Minibinder designs against the type VI secretion system tube protein Hcp

The target is Hcp from a Gammaproteobacteria bacterium: MSIFVKYGDIQGQAEDSGHKNWMKVESMEWGINRSVASDTAVRGGREVGSVTSSDIKIVRRADRATPKLVMEATLGDGTDVEIHVTQRGKGSGEETYLKYTLQNAIISGYFTAADQDQKPVEHIVISFTQFTVEFTPYDESGNPEAPEMVGFDLATNDKV

The starting minibinder is: DEVRAHETNRAVVFDLRDDRGNLGQLILRAAPGARDPDDDSPERRRANRRYWRDALERMVRATRNRLLRRNSPEILAYLSQ

Predicted complex (target, then binder):
């Protein structure tokens, strides 16, 4: 399994033919929260609130993308981000089975640390106004099936 | 432990060092719609610091990094001035 990130036009060092010069990242963590209102006036009722926050955190090692990521963290005004999660393909390299797209993404926080003679680790928290998630199932023969997709607009709190 | 800060209207940068010589850097971005490069008013500074205090807590939780966690009280103190 590999995780590749295309952050606007920022060039990383990924070598995968389908993701050349993307950033290869070590991990990704994402959670979507939905508030649940307590209704003390209505017995047995539960009201489901709006989606209130969702950030993606990625962890990577410093490479040629680092200077532009730092610049993006300090001065960026928003760009599109694409994240691919891949599996080993049927005799042909990496196959994407999970795709995230983020619109108007900004780096809300960037943390780096130099640790034990390794390349610095980078923790990047990305905020965005709209996203999509696409999952591509593969059959027992390793062939892709029709993808399943959903999107949501966090600025308007509506499904897209 | 040592924390140094560099603040602008657009971002704050913290340089961190612990007693083992580990080095780190934290960058917290002001919200794009909330910043104006020419606005240096006390009200803008207070709004940025409030936003950055919230961002700090998210970064500490998200990173789970010892250097950042150990220095977060000093960073928070800076952002609370």
């Amino acid at each position: 399994m590999s995780i590749f990130v295309k952050y606007g036009d920022i060039q990383g060092q990924a070598e995968d033919s389908g993701h050349k010069n993307w950033m290869k990242v070590e991990s990704m963590e994402w959670g979507i929260n939905r508030s649940v209102a307590s209704d003390t006036a209505v017995r047995g009722g539960r009201e489901v609130g709006s989606v209130t926050s969702s950030d993606i955190k990625i962890v990577r090692r410093a490479d040629r993308a680092t200077p532009k990521l730092v610049m993006e963290a300090t001065l960026g005004d928003g760009t599109d981000v694409e994240i691919h999660v891949t599996q080993r393909g049927k005799g042909s390299g990496e196959e994407t089975y999970l795709k995230y797209t983020l619109q108007n993404a900004i780096i809300s926080g960037y943390f780096t640390a130099a640790d034990q003679d390794q390349k610095p680790v980078e923790h990047i928290v990305i905020s965005f106004t709209q996203f999509t998630v696409e999952f591509t199932p593969y059959d027992e023969s390793g062939n892709p099936e029709a993808p399943e997709m959903v999107g949501f607009d966090l600025a308007t709190n509506d499904k897209v | 432990d040592e924390v140094r800060a560099h603040e602008t209207n657009r971002a704050v940068v913290f340089d961190l060092r612990d007693d083992r010589g580990n080095l780190g850097q934290l960058i917290l971005r002001a919200a794009p719609g909330a910043r104006d490069p020419d606005d240096d008013s006390p009200e803008r500074r207070r709004a940025n610091r409030r936003y950055w205090r919230d961002a700090l807590e998210r970064m500490v939780r998200a990173t789970r990094n010892r250097l950042l966690r150990r220095n977060s009280p000093e960073i928070l103190a800076y952002l609370s001035q």

All structures and binding effects described here are computed; none has been measured.

1. Leu16→Asp/Arg35→Pro is predicted to bind far more weakly than the starting sequence, which remains the working design. Leu16, on binder strand 2, originally rests against target Phe111, while loop residue Arg35 only grazes target Gly76 and Asp77. The variant cannot be placed reliably. A carboxylate beside an aromatic ring is a plausible cost, though proline could also distort the loop.

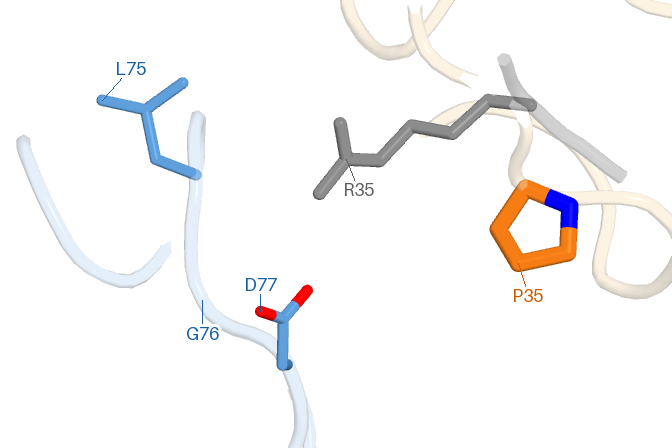
Arg35→Pro near target Leu75, Gly76 and Asp77, with the old side chain gray, the new one orange and target residues blue. Dashes in these pictures mark polar contacts in a single prediction; the description keeps to bonds found in a majority of the models.

2. Arg10→Glu/Leu23→Phe is expected to reduce affinity sharply. Binder Arg10 lies in a loop against target Leu75, and Leu23, on strand 3, forms a backbone hydrogen bond with target Ala114. With no dependable model of the new complex, the charge reversal and the added bulk cannot be told apart.

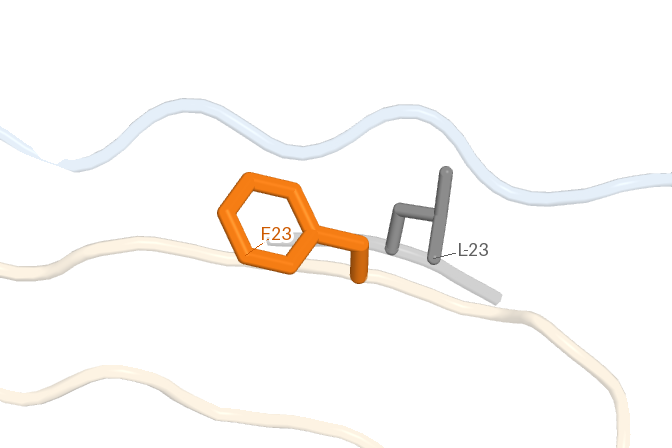
Leu23→Phe, with no target residue near enough to draw.

3. Leu28→Ile/Asn65→Gly is computed to be unfavorable. On binder strand 3, Leu28 brushes target Ser108 and Gly109, and isoleucine reaches only Ser108. Loop residue Asn65 leans on target Phe111, whereas glycine makes no lasting contact. Losing that cover over the ring may contribute.

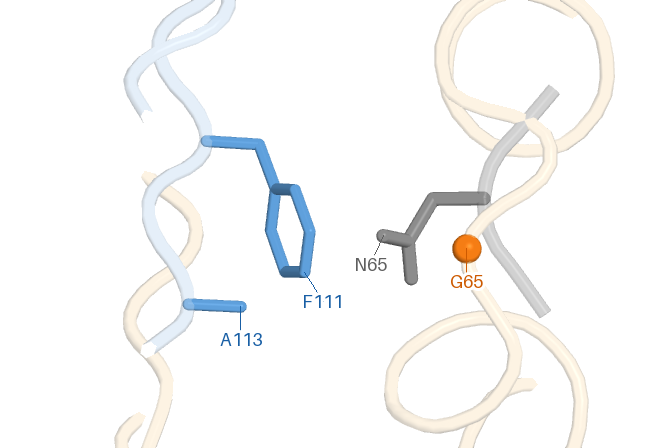
Asn65→Gly beside target Phe111 and Ala113.

4. Leu16→Lys/Leu23→Tyr/Ala62→Asp is predicted to destabilize the complex severely. Ala62, in binder helix 1, normally touches target Lys57 and hydrogen-bonds to it through the backbone. Aspartate might seem a natural partner for lysine, but this design also puts a charge beside target Phe111 and enlarges a pairing strand residue. Its position on the target becomes uncertain.

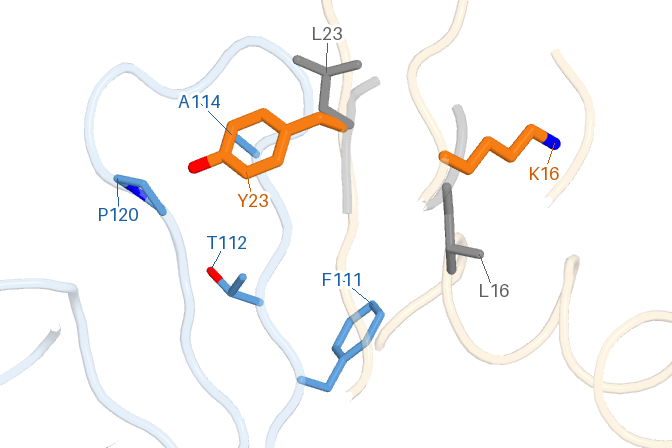
Leu23→Tyr and Leu16→Lys with target Phe111, Thr112, Ala114 and Pro120.

5. Ala62→Gln alone is expected to reduce affinity greatly. Glutamine keeps both the backbone hydrogen bond and the packing against target Lys57, so the contacts do not explain the loss. The longer polar side chain finds no new partner.

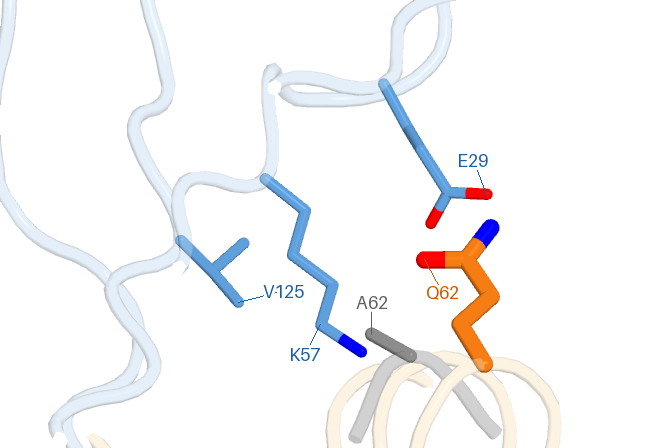
Ala62→Gln among target Glu29, Lys57 and Val125.

6. Gln25→Thr/Thr63→His is computed to be strongly unfavorable. Gln25, on binder strand 3, pairs through its backbone with target Thr112, and Thr63, in helix 1, fits against target Phe111 and His123. No reliable binding mode emerges. An imidazole may be too large for that space, although the strand replacement could share the blame.

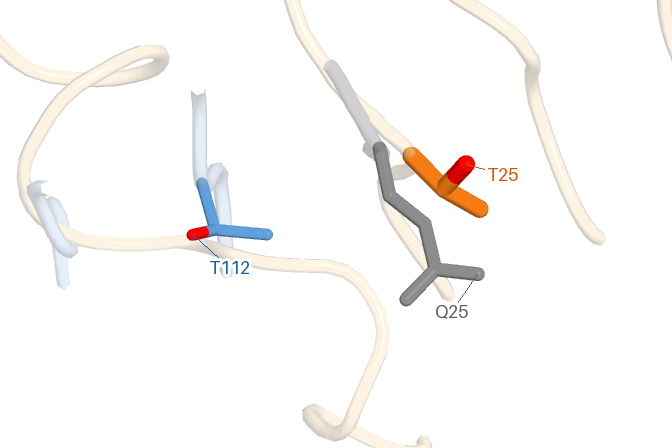
Gln25→Thr beside target Thr112, with the variant overlaid on the earlier design's pose.

7. With Ala62→Phe, the binder is predicted to bind much more weakly. The alanine's contact with target Lys57 gives way to an uncertain complex. In these surroundings, at least, a large ring at this helix position seems poorly accommodated.

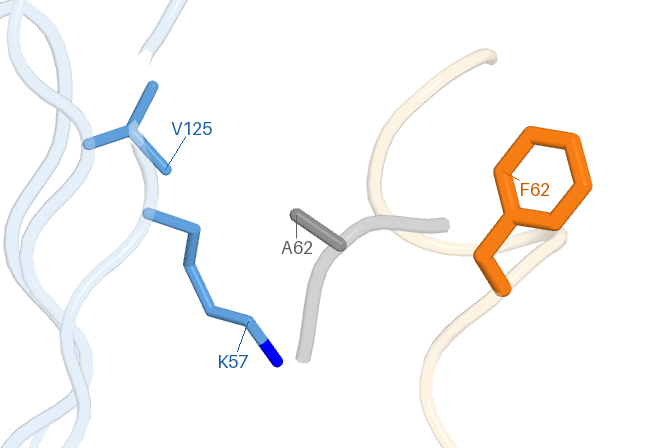
Ala62→Phe near target Lys57 and Val125, superimposed on the earlier design's pose.

8. Pro32→Arg/Arg58→Glu/Ala62→Phe is expected to enhance affinity and becomes the working design. Binder loop residue 32 moves its contact from target Ile106 to Thr129. In helix 1, Glu58 trades the arginine's salt bridge with target Asp55 for one with Lys57, despite the like charge now near Asp55. Phe62 spreads across target Lys57, Ile58, Val59, His123 and Val125, a largely nonpolar surface suited to a ring. Binder Arg29 also gains a hydrogen bond to the target Glu72 backbone, while Leu16 leaves target Phe111.

Because Phe62 alone was computed to be unfavorable, its effect appears to depend on one or both companions. Perhaps Glu58 holds the lysine where the ring can lie against it.

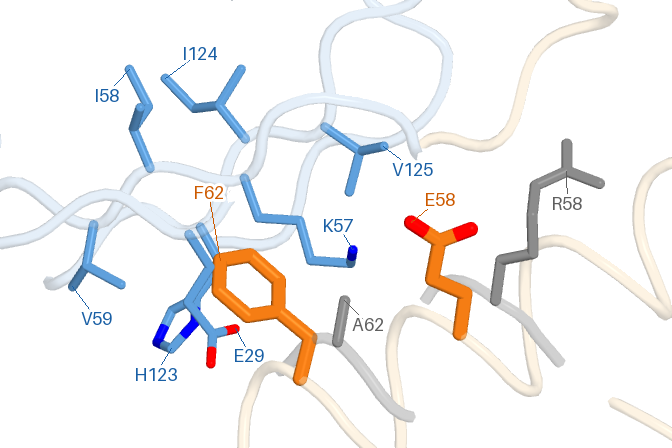
Ala62→Phe and Arg58→Glu with target Lys57, Ile58, Val59, His123 and Val125.

9. Leu23→Ile/Leu68→Trp is predicted to destabilize the complex markedly relative to design 8. Ile23 retains the backbone bond to target Ala114, and Trp68, in binder helix 2, meets target Phe111 as leucine did. Binder Met59 loses touch with target His123, but that seems too little to explain the result.

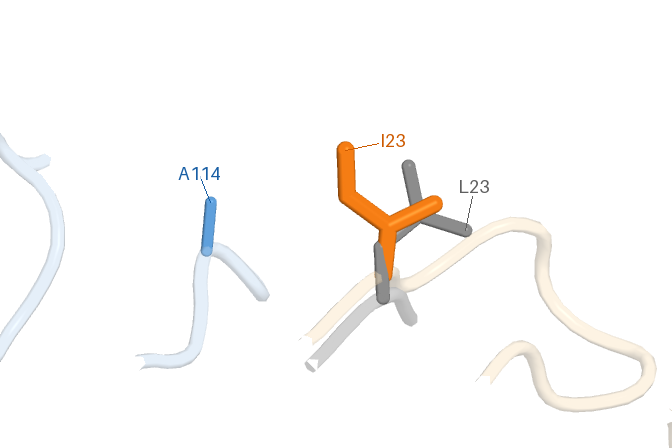
Leu23→Ile next to target Ala114.

10. Leu26→Met/Glu58→Tyr is computed to be highly unfavorable, and the binder's placement is unresolved. Leu26, on strand 3, sits against target Phe111, where a more flexible methionine may fit less snugly. Tyrosine also removes the charge that paired with target Lys57. Either could matter.

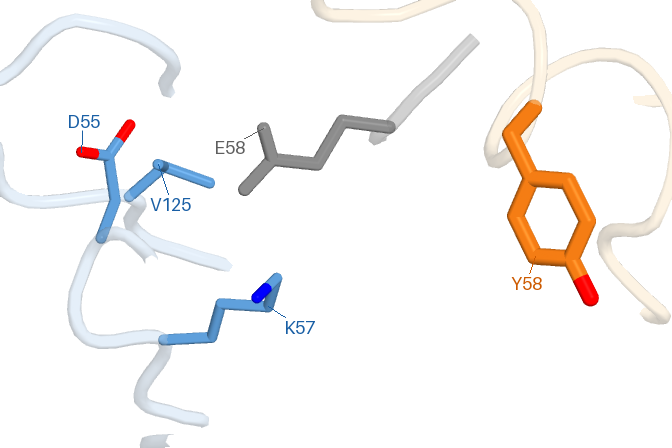
Glu58→Tyr near target Asp55, Lys57 and Val125, overlaid on the earlier design's pose.

11. For Ala11→Val/Phe62→Tyr, affinity is expected to fall steeply, with no trustworthy model of the complex. Ala11, on binder strand 2, only skims target Thr74, whereas Phe62 is extensively engaged. Its new hydroxyl might be buried without a partner near target Val59 and Val125, but the valine is not tested separately.

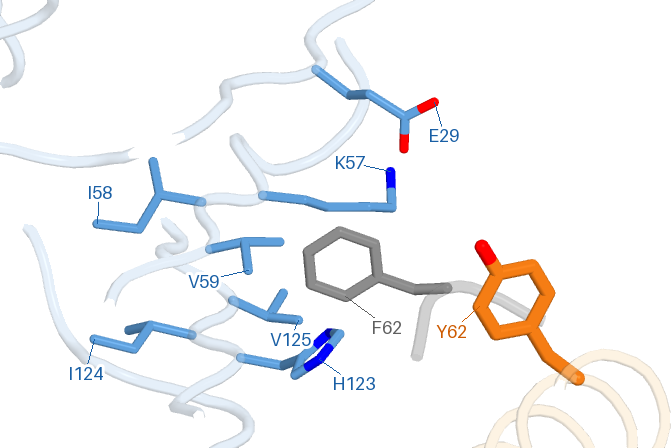
Phe62→Tyr among target Lys57, Val59, His123 and Val125, placed on the earlier design's pose.

12. Gln25→Leu/Thr63→Ala is predicted to bind more tightly, and both replacements join the working design. Leu25 preserves the backbone bond to target Thr112 and adds side-chain packing there, as suits a residue bearing a methyl group. Ala63 still reaches target Phe111 and His123 with less bulk. Either may supply the gain. Binder Met59 again loses target His123, suggesting that this contact is dispensable.

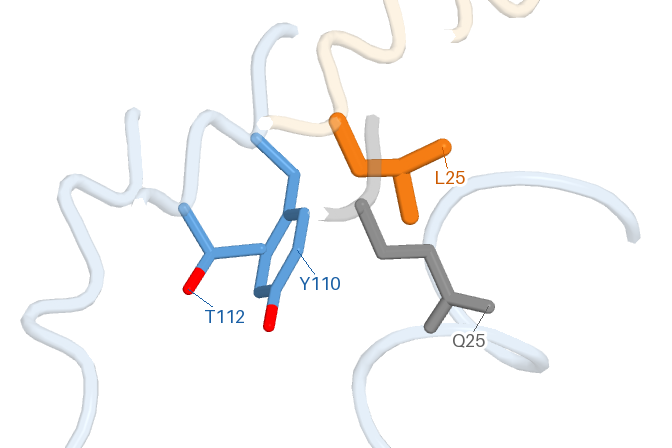
Gln25→Leu beside target Tyr110 and Thr112.

13. Val13→Leu/Leu68→Met is expected to reduce affinity substantially against design 12. On binder strand 2, Leu13 presses against target Thr74, which valine scarcely reached, and Met68 stays on target Phe111. The contacts offer no explanation, and the added packing does not translate into a predicted gain.

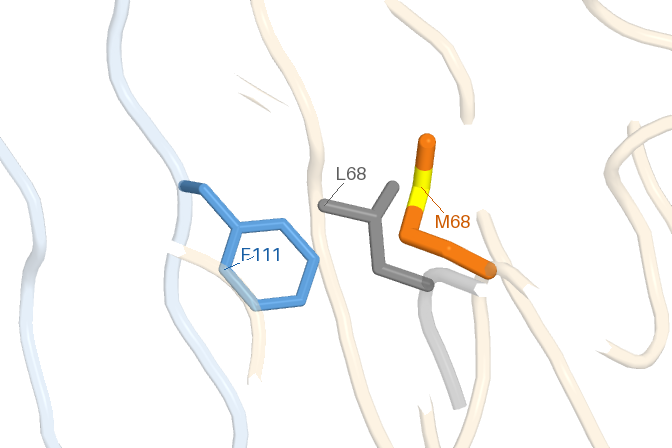
Leu68→Met against target Phe111.

14. Asn22→Thr/Ala31→Pro/Asn65→Asp is predicted to destabilize the complex greatly, leaving its geometry in doubt. Binder Asn22, on strand 3, is marginal to target Ala114, as loop residue Ala31 is to target Ile106 and Ser127. Only Asn65 has a firm contact, with target Phe111. Charge beside that ring may be costly, and proline may constrain the loop unhelpfully.

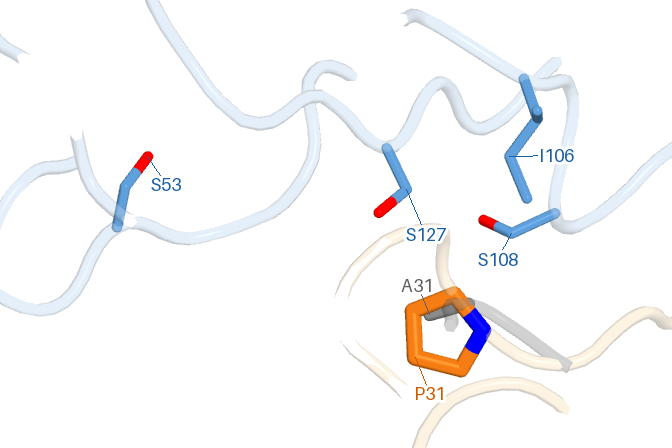
Ala31→Pro near target Ser53, Ile106, Ser108 and Ser127.

15. Phe62→Met/Ala63→Leu is computed to be very unfavorable and yields no convincing arrangement. These neighbors in binder helix 1 both meet target His123. Methionine gives up the flat ring over target Val59 and Val125, while leucine may crowd target Phe111, as suspected for histidine in design 6.

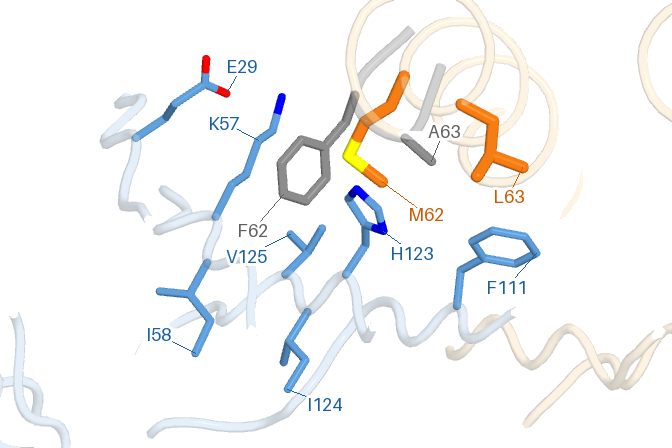
Phe62→Met and Ala63→Leu with target Lys57, Phe111, His123 and Val125, superimposed on the earlier design's pose.

16. Gly24→Ala is predicted to stabilize the complex and is carried into the working design. On binder strand 3, glycine makes only glancing contact with target Thr112 and Ala113. The new methyl nestles against target Phe111 and Ala113, probably filling a small hydrophobic gap, and may also steady the strand. Binder Phe62 loses its contact with target Ile58, but the net prediction still improves.

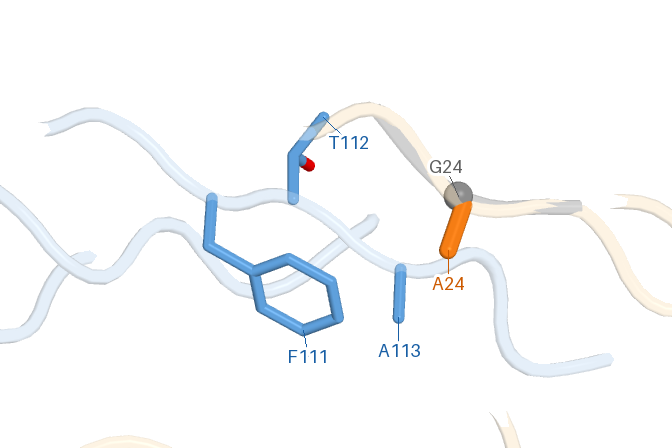
Gly24→Ala with target Phe111, Thr112 and Ala113.

17. Ile27→Thr/Arg29→Met/Phe62→Leu is predicted to bind far more weakly than design 16, without a well-defined complex. On binder strand 3, Ile27 covers target Val70, Ala73, Thr74 and Tyr110, and Arg29 hydrogen-bonds to the backbone of target Glu72 and Gly76. Threonine offers less nonpolar surface, methionine cannot donate those bonds, and Leu62 lacks the ring. Any of these could account for the loss.

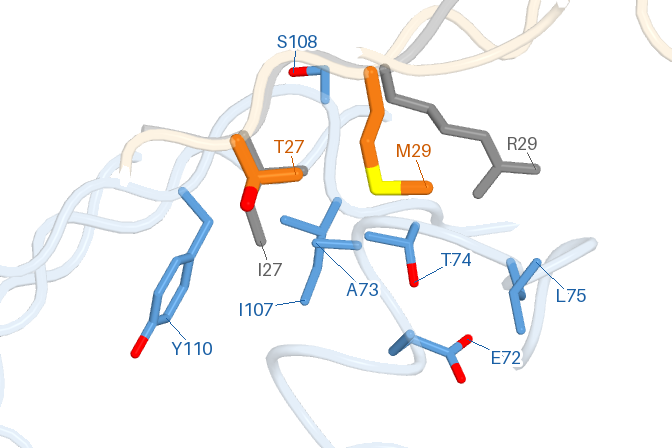
Arg29→Met and Ile27→Thr near target Glu72, Ala73, Thr74, Ser108 and Tyr110, overlaid on the earlier design's pose.

18. Leu23→Tyr/Ala24→His/Leu25→His is expected to reduce affinity drastically. This stretch of binder strand 3 runs along target Phe111 to Ala114, and the variant has no reliable placement. His24 may overfill the gap that suits a methyl, and His25 removes the leucine resting on target Thr112, though neither effect is isolated.

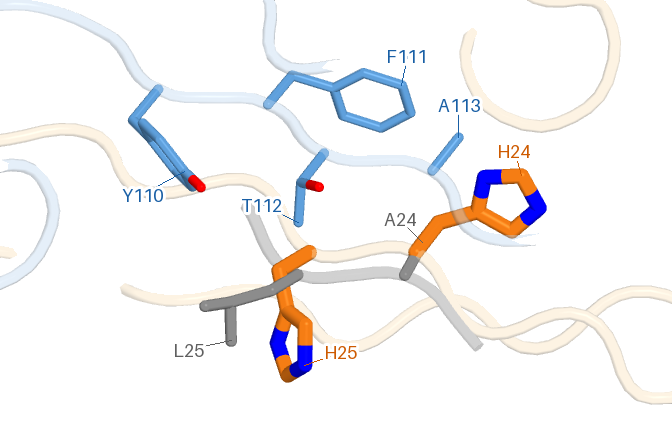
Ala24→His and Leu25→His with target Tyr110, Phe111, Thr112 and Ala113.

The best overall is design 16, carrying Gly24→Ala/Gln25→Leu/Pro32→Arg/Arg58→Glu/Ala62→Phe/Thr63→Ala. It has a confidently modelled interface and is predicted to bind far more tightly than the start.

Its sequence is: DEVRAHETNRAVVFDLRDDRGNLALLILRAARGARDPDDDSPERRRANRRYWRDALEEMVRFARNRLLRRNSPEILAYLSQ

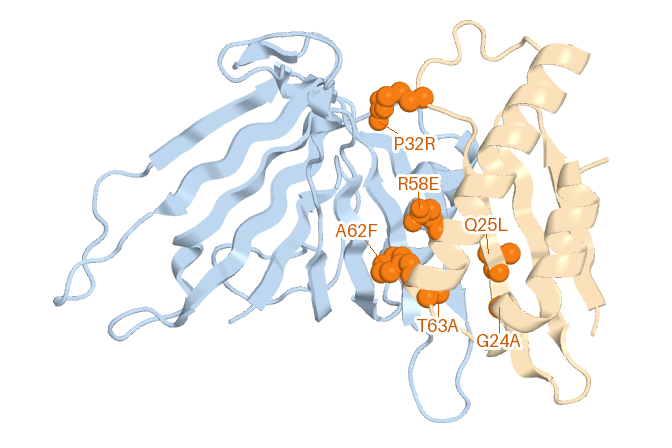
The final complex, with the target pale blue, the binder pale orange and side chains that differ from the start as orange spheres.

The predictions favor a binder strand whose residues 23, 25, 27 and 29 pair with the backbone of target Ala114, Thr112, Tyr110 and Ser108. Along it they favor a small Ala24, nonpolar Leu25 and Ile27, and Arg29 to donate hydrogen bonds to the target backbone. Target Phe111 is best surrounded by uncharged side chains, here binder Ala24, Leu26, Met59, Ala63, Asn65 and Leu68.

Binder Phe62 suits the surface formed by target Lys57, Val59, His123 and Val125, but is favored only in the company of Glu58 and Arg32. In the final model, Glu58 pairs with target Lys57, and Arg32 hydrogen-bonds to target Asn104 and Ser127. Binder Arg10 adds a salt bridge to target Asp77.

The predictions argue against bulk at binder positions 24 and 63, charge beside target Phe111, and replacing Leu23, Leu68 or an established Phe62. These cautions come from combined replacements, so they are less certain than the individually tested preference for alanine over glycine at position 24.